# Covering a Tryptophan-Lined Patch on a Shewanella DUF2384 Protein

Q: Which surface of the target does the binder cover?

A: The target is a DUF2384 domain-containing protein from Shewanella. The covered surface is mostly greasy. Target helices supply Leu31, Trp34, Trp44, Tyr73, Ala76 and Ile77, with polar Asn33, Ser35 and Asn40 at the edge. Two loops frame it: one runs through Glu48, Pro49, Ile50 and Pro51, the other through Gly80, Gly81 and Phe82.

Target sequence: MVDVSKSRELLEKAIGQYFSENEKKYIYPLLLNWSGNADNIISWFENEPIPAFGNKTAKSLCGSGQAEQVIEYLKAIESGGFA

Q: What is laid against that surface?

A: An 84-residue, three-helix minibinder. Helix 3 covers most of the patch, helix 1 reaches the Glu48 loop, and helix 2 is largely out of contact. Each variant below changes the template, meaning the best design so far, and replaces it only if predicted to bind better. The structures and the binding effects alike come from computation, not from measurement.

Starting binder sequence: SSKEEEYEKEISSLLNEVERLQQGPEMPSFETLEEIKELLEEVKELLEKYRDEISEEVFKMLSFRHKLAFYDYKVLLKEQIARQ

Folding the sequences together gives this model.
Amino acid sequence: MVDVSKSRELLEKAIGQYFSENEKKYIYPLLLNWSGNADNIISWFENEPIPAFGNKTAKSLCGSGQAEQVIEYLKAIESGGFA
Amino acid sequence: SSKEEEYEKEISSLLNEVERLQQGPEMPSFETLEEIKELLEEVKELLEKYRDEISEEVFKMLSFRHKLAFYDYKVLLKEQIARQ
Repeated sequence: MVDVSKSRELLEKAIGQYFSENEKKYIYPLLLNWSGNADNIISWFENEPIPAFGNKTAKSLCGSGQAEQVIEYLKAIESGGFA
Repeated sequence: SSKEEEYEKEISSLLNEVERLQQGPEMPSFETLEEIKELLEEVKELLEKYRDEISEEVFKMLSFRHKLAFYDYKVLLKEQIARQ
């Protein structure tokens, strides 16, 4: 069992600067539910190329002002994630 | 356990191959997209097969990778069809 409070703090430190408070209320529970811990999320956010966005990472997209594209990507996965 | 490590490595190897095929510099062909689909289906089957043999933490980590890769596959397939 992962400490949810500690996981949220790790996420806030690593990715929180890129999202509004309302966006965080949506994405943090979603990502923690999917991955089980913050380390997996942070590794994905920082290191994993996203093919649909020219192999840019989520961090790179957020750093270039495209955080809303990352949010829409996660929303699309949630709505179609029953594969 | 060493069994859990073996199962994790087996699934991760398939996911590594999916990611390699999806993250190339060019748009995957329909033949490549079919290979990706088959690999993703095999990952799903192995996750279900080994569900009771791997920890919840490992299962969630692998399932997270699978979920993202499968959505990326659907996006790439839609884009390849649109290029017709």

## Glu19Asp + Met61Ile

Q: Please excuse the basic question, but what does Glu19Asp + Met61Ile do to affinity for the target?

A: It leaves it about where it was, by prediction, so the template stays unchanged. Binder residue 19, on helix 1, sits near target Glu48, an awkward pairing of like charges that Asp preserves. On helix 3, Met61 rests against target Asn40, and Ile61 touches Asn37 as well. Both mutations keep the general character of the side chain, which probably explains the small effect.

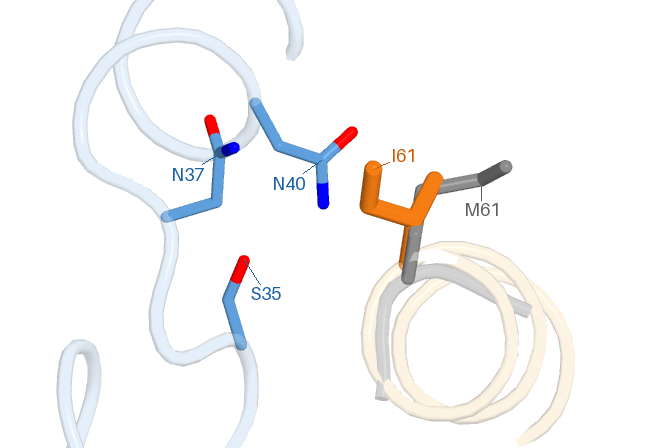
Met61Ile on the binder, with the old side chain in gray, the new one in orange, and target Ser35, Asn37 and Asn40 in blue. Each close-up shows one of several predicted models, with close polar atoms joined by dashes; a bond that most other predictions lack is treated as absent in the text.

## Gln22Glu + Tyr71Phe

Q: What would you expect if Gln22Glu + Tyr71Phe were applied to the binder and then tested against the target?

A: Expect stronger binding, probably; both mutations enter the template. Binder residue 22, on helix 1, only grazes target Pro51 and Asn55, before and after. Residue 71, in the middle of helix 3, lies on target Tyr73, Ala76 and Ile77 with either ring. The hydroxyl that Tyr loses had no listed partner, so a plain aromatic ring may simply suit this greasy spot better. The gain cannot be divided between the two mutations.

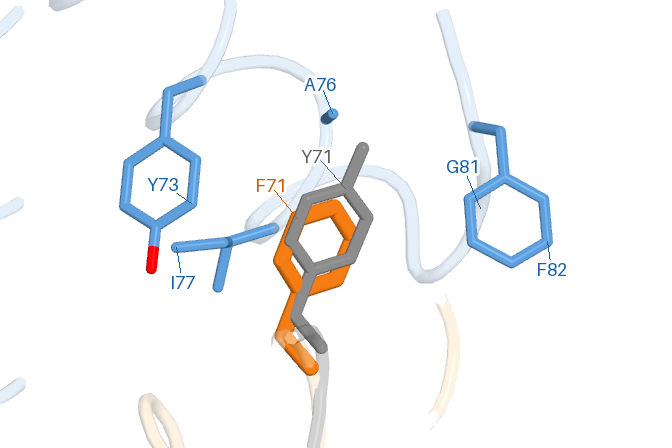
Tyr71Phe on the binder, near target Tyr73, Ala76, Ile77, Gly81 and Phe82.

## Gln23Glu + Phe71His

Q: What happens to binding of the target when the binder carries Gln23Glu + Phe71His?

A: Binding probably stays level, and the template is kept. On helix 1, the Gln23 side chain hydrogen-bonds to target Glu48 and to the backbone of Pro49. Glu23 loses both bonds and brings a like charge up to Glu48, though it still lies on Pro49 and keeps its backbone bond to Asn55. His71 holds the same three target residues as Phe71. The contacts alone would suggest some cost at residue 23, and they don't show why none is predicted.

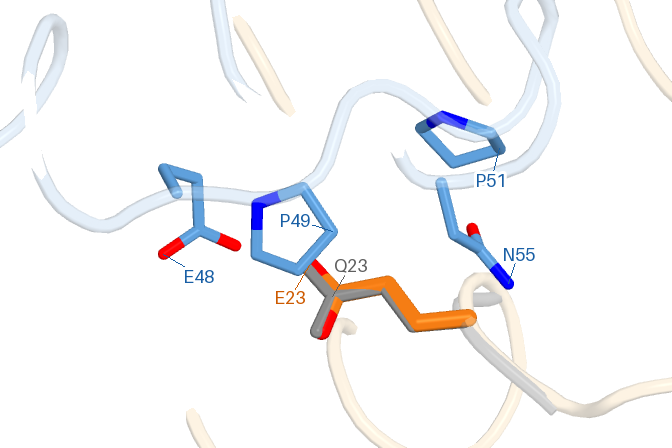
Gln23Glu on the binder, near target Glu48, Pro49, Pro51 and Asn55.

## Phe64Pro + Lys78Arg

Q: Could you tell me what Phe64Pro + Lys78Arg does to affinity for the target?

A: It reduces it severely, according to the prediction, and the template stands. Phe64, on helix 3, nestles among target Leu31, Trp34, Ser35, Asn40 and Trp44. Pro64 keeps only Trp34 from that group and picks up Ile77, while the whole binder shifts. Contacts from binder Lys60 to Gly36, Met61 to Asn40 and Lys67 to Trp34 disappear. Residue 78 has no steady target contact either way. Proline fits poorly inside a helix and is smaller than Phe, so it is the likelier culprit.

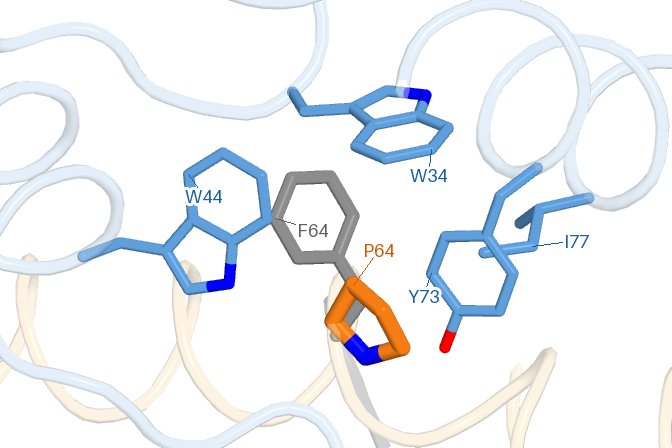
Phe64Pro, with the old binder laid onto the new pose, near target Trp34, Trp44, Tyr73 and Ile77.

## Gln23Arg + Leu39Lys

Q: Suppose Gln23Arg + Leu39Lys is applied to the binder and tested against the target; what would you expect?

A: Stronger binding is the prediction, and both mutations join the template. Arg23 trades the hydrogen bonds of Gln23 for a salt bridge with target Glu48, and it keeps its place on Pro49 and its backbone bond to Asn55. Neighboring Gly24 loses its own backbone bond to Asn55. Residue 39, on helix 2, has no steady target contact before or after. Opposite charges at residue 23 and Glu48 offer a plausible reason, but Leu39Lys was not tested separately.

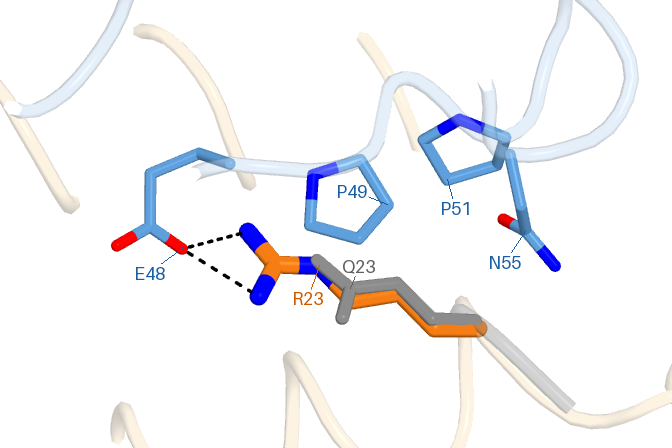
Gln23Arg on the binder, near target Glu48, Pro49, Pro51 and Asn55.

## Arg23Lys + Leu76Ala

Q: What becomes of target binding when the binder carries Arg23Lys + Leu76Ala?

A: It probably deteriorates, and by a wide margin, so the template is retained. Lys23 keeps the salt bridge with target Glu48, the contact with Pro49 and the backbone bond to Asn55, and it adds Pro51. Leu76, near the end of helix 3, normally covers Pro51; Ala76 has no steady target contact. Binder Phe64 also lets go of Leu31. The lost greasy bulk at residue 76 is the more visible damage, though the pair leaves the blame unproven.

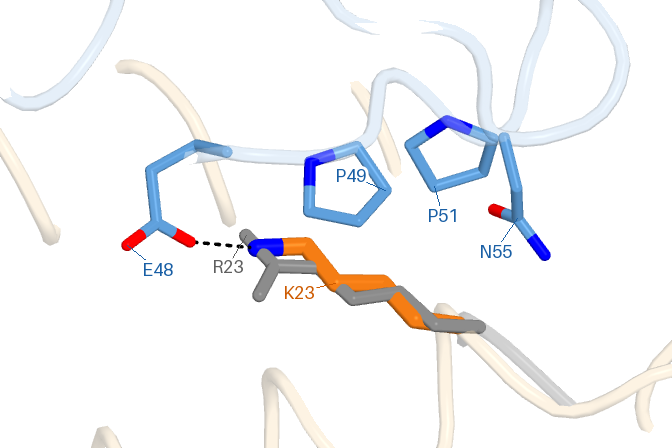
Arg23Lys on the binder, made alongside Leu76Ala, near target Glu48, Pro49, Pro51 and Asn55.

## Arg23Lys + Phe71Ala

Q: A simple question, then: what does Arg23Lys + Phe71Ala do to affinity for the target?

A: It lowers it greatly, the model predicts, and the template holds. Lys23 again keeps the contacts of Arg23 and adds Pro51. In the template, Phe71 covers target Tyr73, Ala76, Ile77 and Gly81; Ala71 reaches only Ile77. Phe64 loses Leu31 here too, and Glu19 no longer sits near Glu48. Cutting a large aromatic ring down to a methyl group probably leaves much of the greasy surface uncovered.

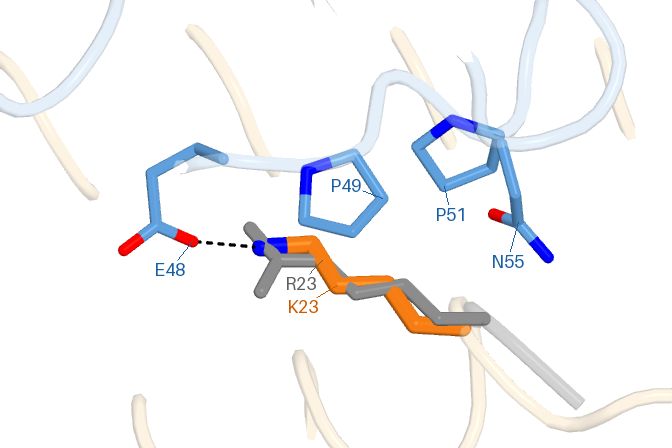
Arg23Lys on the binder, made alongside Phe71Ala, near target Glu48, Pro49, Pro51 and Asn55.

## Glu22Leu + Lys67Glu

Q: What would you expect of the binder against its target with Glu22Leu + Lys67Glu in place?

A: Expect much weaker binding, likely; the template does not change. Leu22 settles on target Pro51, a contact Glu22 scarcely makes. Lys67, on helix 3, lies along target Trp34 and Ile77, whereas Glu67 only skims them and Gly81. Binder Arg23 and Leu68 gain contacts, but Lys60 loses Gly36 and Phe64 loses Leu31. Glu is shorter than Lys and carries the opposite charge, which may be why residue 67 loses its grip.

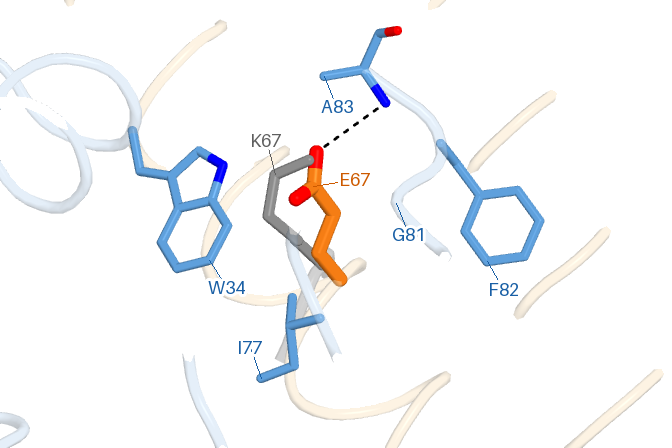
Lys67Glu on the binder, near target Trp34, Ile77, Gly81, Phe82 and Ala83.

## Lys44Gln + Met61Lys

Q: What happens to binding of the target if the binder takes on Lys44Gln + Met61Lys?

A: Binding probably improves, and both mutations are carried into the template. Residue 44, on helix 2, has no steady contact with the target as Lys or as Gln. Residue 61 rests on target Asn40 as either Met or Lys. Asn40 is polar, so a charged side chain may be more at home beside it than a greasy one. The contact list hardly changes, however, and does not settle which mutation helps.

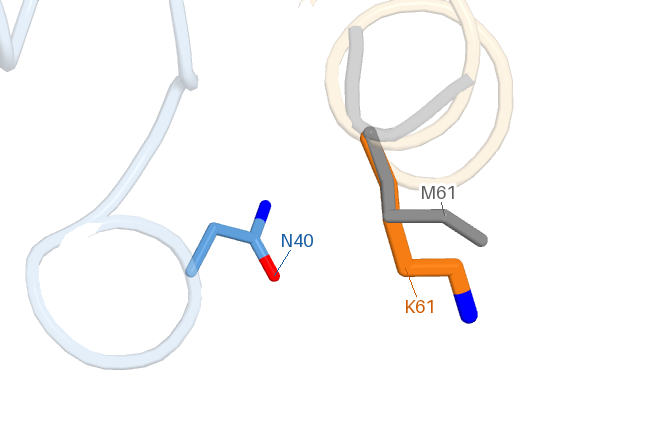
Met61Lys on the binder, near target Asn40.

## Asp72Ala + Leu76Phe

Q: May I ask what Asp72Ala + Leu76Phe does to affinity for the target?

A: It is predicted to cut it sharply, so the template remains. Asp72, on helix 3, touches target Pro51 and hydrogen-bonds to Tyr73. Ala72 keeps the first contact and loses the second, having no polar group to offer. Phe76 still covers Pro51, as Leu76 does. Elsewhere, Lys60 drops its hydrogen bond to the backbone of Asn33. The missing bond to Tyr73 is a reasonable suspect, but the larger ring at residue 76 is not cleared.

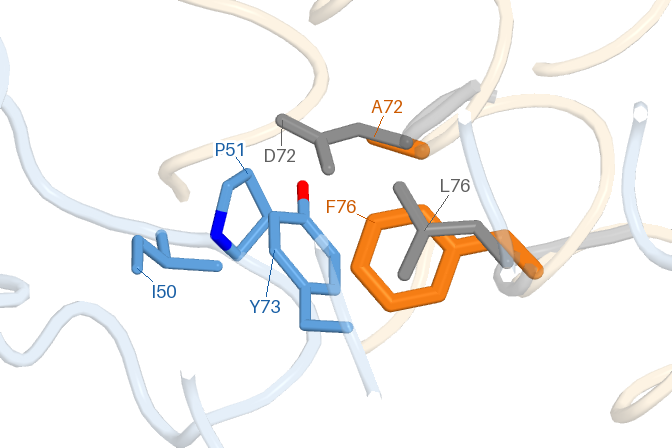
Asp72Ala and Leu76Phe on the binder, near target Ile50, Pro51 and Tyr73.

## Lys60Thr + Leu76Met

Q: If Lys60Thr + Leu76Met were applied to the binder and tested against the target, what would you expect?

A: Far weaker binding, in all likelihood, and no change of template. Lys60, at the start of the helix 3 contacts, hydrogen-bonds to the backbone of target Asn33 and lies on Gly36. Thr60 manages only light touches on Trp34, Ser35, Gly36 and Asn40. Met76 stays on Pro51, much like Leu76, while Phe64 loses Leu31. Thr is much shorter than Lys, which probably accounts for the lost reach.

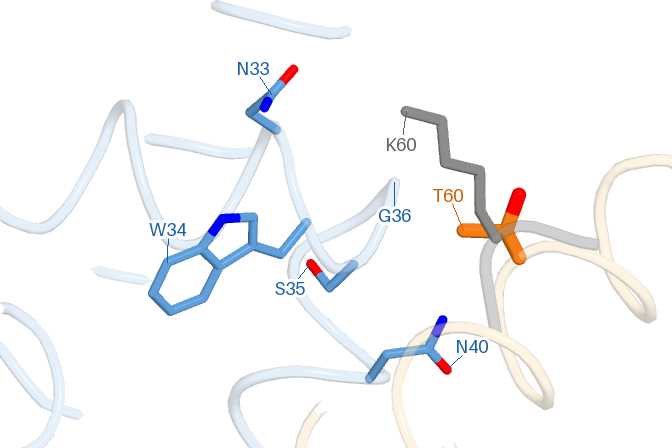
Lys60Thr on the binder, near target Asn33, Trp34, Ser35, Gly36 and Asn40.

## Lys67Glu + Asp72Glu

Q: How does target binding fare when the binder carries Lys67Glu + Asp72Glu?

A: It probably deteriorates badly; the template stays. The model cannot place this variant with confidence, so there are no new contacts to compare. What is at stake is clear from the template: Lys67 on target Trp34 and Ile77, and Asp72 on Pro51 with its hydrogen bond to Tyr73. The first mutation reverses a charge, while the second keeps the charge and lengthens the side chain. How much each contributes is unknown.

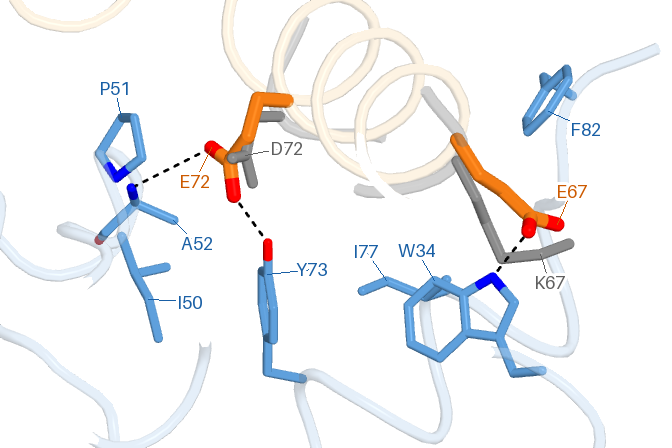
Lys67Glu and Asp72Glu on the binder, near target Trp34, Ile50, Pro51, Ala52, Tyr73, Ile77 and Phe82.

## Phe64Leu + Lys74Arg

Q: Forgive another basic one, but what does Phe64Leu + Lys74Arg do to affinity for the target?

A: It weakens it considerably, by prediction, and the template is unchanged. Phe64 touches target Leu31, Trp34, Ser35, Asn40 and Trp44, but Leu64 holds only Trp34. Residue 74, further along helix 3, stays on target Phe82 as Lys or Arg. Lys60 also loses its bond to the backbone of Asn33. Leu is greasy but smaller than Phe and has no ring, so it probably fills this pocket of contacts poorly.

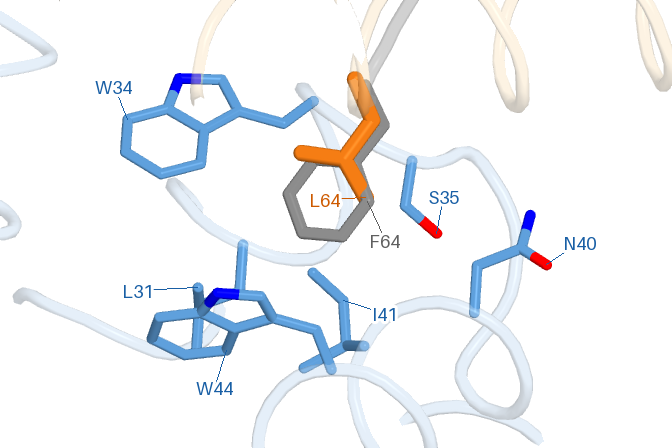
Phe64Leu on the binder, made alongside Lys74Arg, near target Leu31, Trp34, Ser35, Asn40, Ile41 and Trp44.

## Arg23Met + Leu68Asn

Q: What would you expect from Arg23Met + Leu68Asn when the binder meets its target?

A: Expect much weaker binding, likely, with the template kept. Again the model finds no placement it can trust, so the new contacts are unknown. In the template, Arg23 forms the salt bridge with target Glu48, and Leu68, on helix 3, lies against Trp44 and Tyr73. Met cannot supply the charge, and Asn puts a polar group where a greasy one faces two aromatic rings. Either change could plausibly hurt.

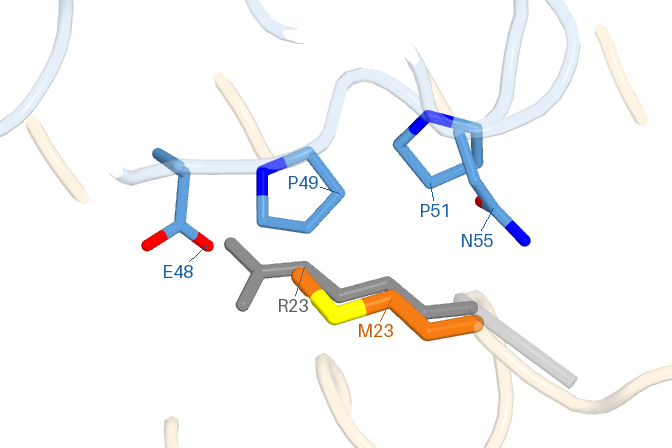
Arg23Met on the binder, near target Glu48, Pro49, Pro51 and Asn55.

## Lys67Asn + Phe71His

Q: What happens to binding of the target with Lys67Asn + Phe71His on the binder?

A: Binding probably falls a long way, and the template stands. Asn67 keeps target Trp34 but loses Ile77, as its shorter side chain might suggest. His71 keeps Tyr73, Ala76 and Ile77 but not Gly81. Binder Gln44, His66 and Phe70 gain contact with Phe82, while Phe64 gives up Leu31 and Asn40. His71 appeared earlier in a variant predicted to hold level, which points some suspicion at residue 67, though the template has changed since.

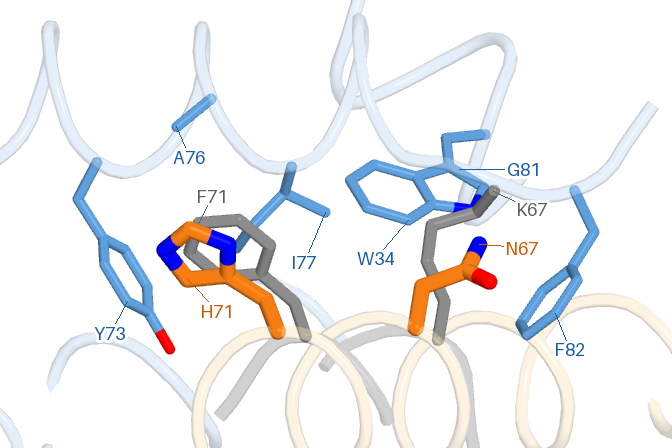
Lys67Asn and Phe71His on the binder, near target Trp34, Tyr73, Ala76, Ile77, Gly81 and Phe82.

## Asp72Arg + Lys74Tyr

Q: And what does Asp72Arg + Lys74Tyr do to affinity for the target?

A: The prediction is a large loss, so the template is not replaced. No reliable placement emerges for this variant, and the contacts cannot explain the result directly. The template has Asp72 on target Pro51 and hydrogen-bonded to Tyr73, with Lys74 on Phe82. Arg reverses the charge at residue 72 and is much bulkier, which may disturb that site. The part played by Tyr74 remains open.

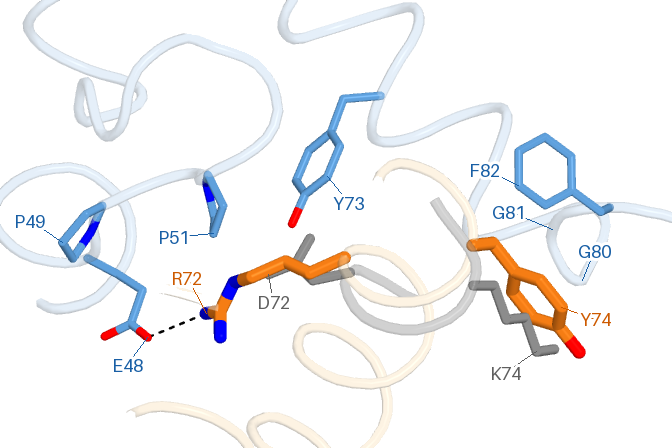
Asp72Arg and Lys74Tyr on the binder, near target Glu48, Pro49, Pro51, Tyr73, Gly80, Gly81 and Phe82.

## Phe64Leu + Asp72Ser

Q: What would you expect if the binder carried Phe64Leu + Asp72Ser into a test against the target?

A: Much weaker binding is the likely result, and the template persists. Ser72 keeps both contacts of Asp72: Pro51 and the hydrogen bond to Tyr73. Leu64 touches target Trp34, Asn40 and Ile41, but misses Leu31, Ser35 and Trp44. Lys60 loses its bond to the Asn33 backbone once more. Since the contacts at residue 72 survive, the smaller, ringless side chain at residue 64 looks the likelier cause.

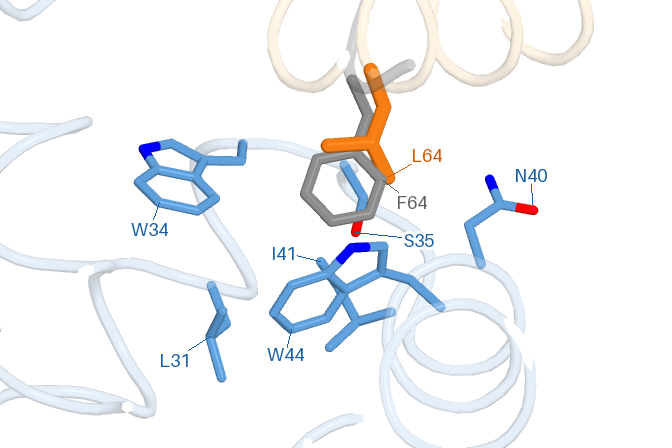
Phe64Leu on the binder, made alongside Asp72Ser, near target Leu31, Trp34, Ser35, Asn40, Ile41 and Trp44.

## Lys61Arg + Phe71Leu

Q: What happens to the binder's hold on the target with Lys61Arg + Phe71Leu?

A: It probably loosens greatly, and the template is kept. Arg61 stays on target Asn40 and keeps the positive charge. Leu71 still covers Tyr73, Ala76 and Ile77, swapping Gly81 for Phe82. Lys67 loses Ile77. So large a predicted drop is more than these contacts explain; the missing aromatic ring at residue 71 is one possible reason.

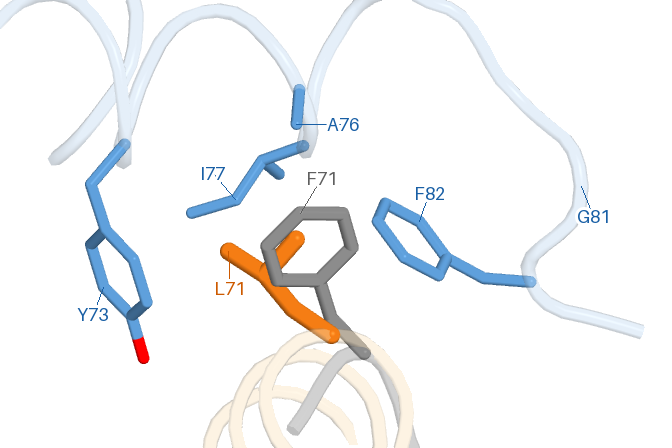
Phe71Leu on the binder, near target Tyr73, Ala76, Ile77, Gly81 and Phe82.

## Glu22Lys + Lys74Met

Q: One more plain question: what does Glu22Lys + Lys74Met do to affinity for the target?

A: It reduces it strongly, by prediction, and the template stays as it is. Lys22 forms a salt bridge with target Glu48, but Arg23 loses its own, along with its backbone bond to Asn55. Met74 only brushes Gly80 and Phe82, where Lys74 lay firmly on Phe82. The new positive charge probably competes with Arg23 for the same partner, so one salt bridge replaces another.

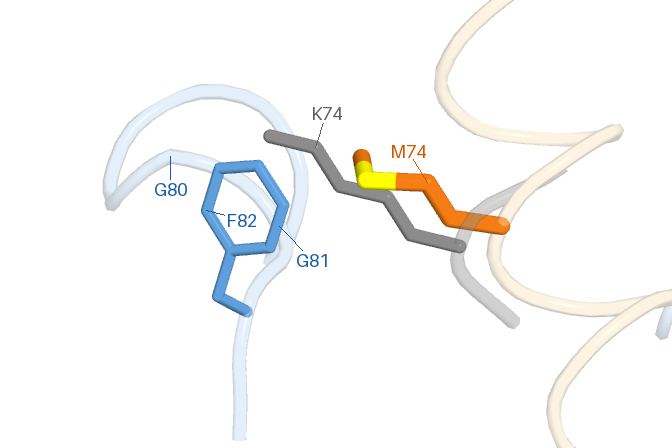
Lys74Met on the binder, near target Gly80, Gly81 and Phe82.

## The finished binder

Q: Which design is the overall best?

A: The template that took in Lys44Gln + Met61Lys. It differs from the starting binder by Gln22Glu, Gln23Arg, Leu39Lys, Lys44Gln, Met61Lys and Tyr71Phe, and it is predicted to bind far better than that start.

Final binder sequence: SSKEEEYEKEISSLLNEVERLERGPEMPSFETLEEIKEKLEEVQELLEKYRDEISEEVFKKLSFRHKLAFFDYKVLLKEQIARQ

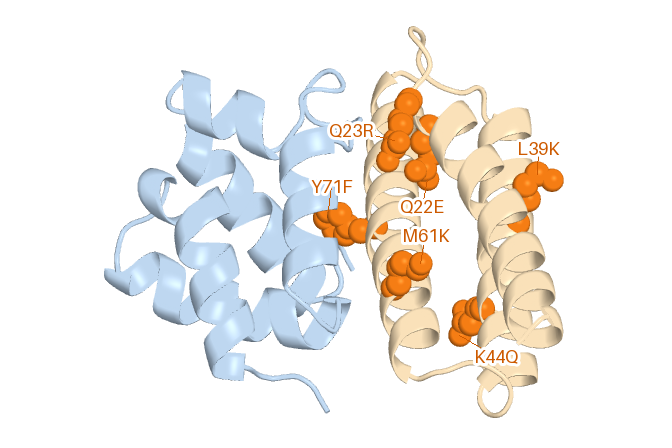
The whole final complex, with the target in pale blue, the binder in pale orange, and side chains that differ from the start as orange spheres.

## What this target wants from a binder

Q: Which positions carry the interface, and what should each hold?

A: The predictions favor a helix 3 with large greasy side chains at its center. Residue 64 wants Phe, against target Leu31, Trp34 and Trp44; Leu, tried twice, and Pro both came with large predicted losses. Residue 71 favors an aromatic ring over Tyr73, Ala76 and Ile77. Phe is the choice carried forward, His gave mixed results, and Ala and Leu appeared only in much weaker variants. Leu is the safe choice at residue 68, facing Trp44 and Tyr73, and at residue 76, on Pro51.

Q: Where does charge belong?

A: A positive residue 23 suits target Glu48, and Arg is the one carried forward. Lys keeps the same salt bridge, but it was tried only beside damaging-looking partners, so it remains unjudged. Lys is favored at residue 60, for the Asn33 backbone and Gly36, and at residue 67, along Trp34 and Ile77. Residue 61, beside Asn40, seems more forgiving: Met and Ile ranked alike, and Lys arrived with a gain. Asp is the best-supported choice at residue 72, for its hydrogen bond to Tyr73.

Q: What is best avoided?

A: The predictions warn against proline within helix 3, shrinking residues 64 or 71, and a negative charge at residue 67. A second positive charge beside Arg23 may merely divert Glu48. Because the mutations came in pairs, the verdicts on residues 60, 68, 72, 74 and 76 are provisional, and testing each change singly would sharpen them.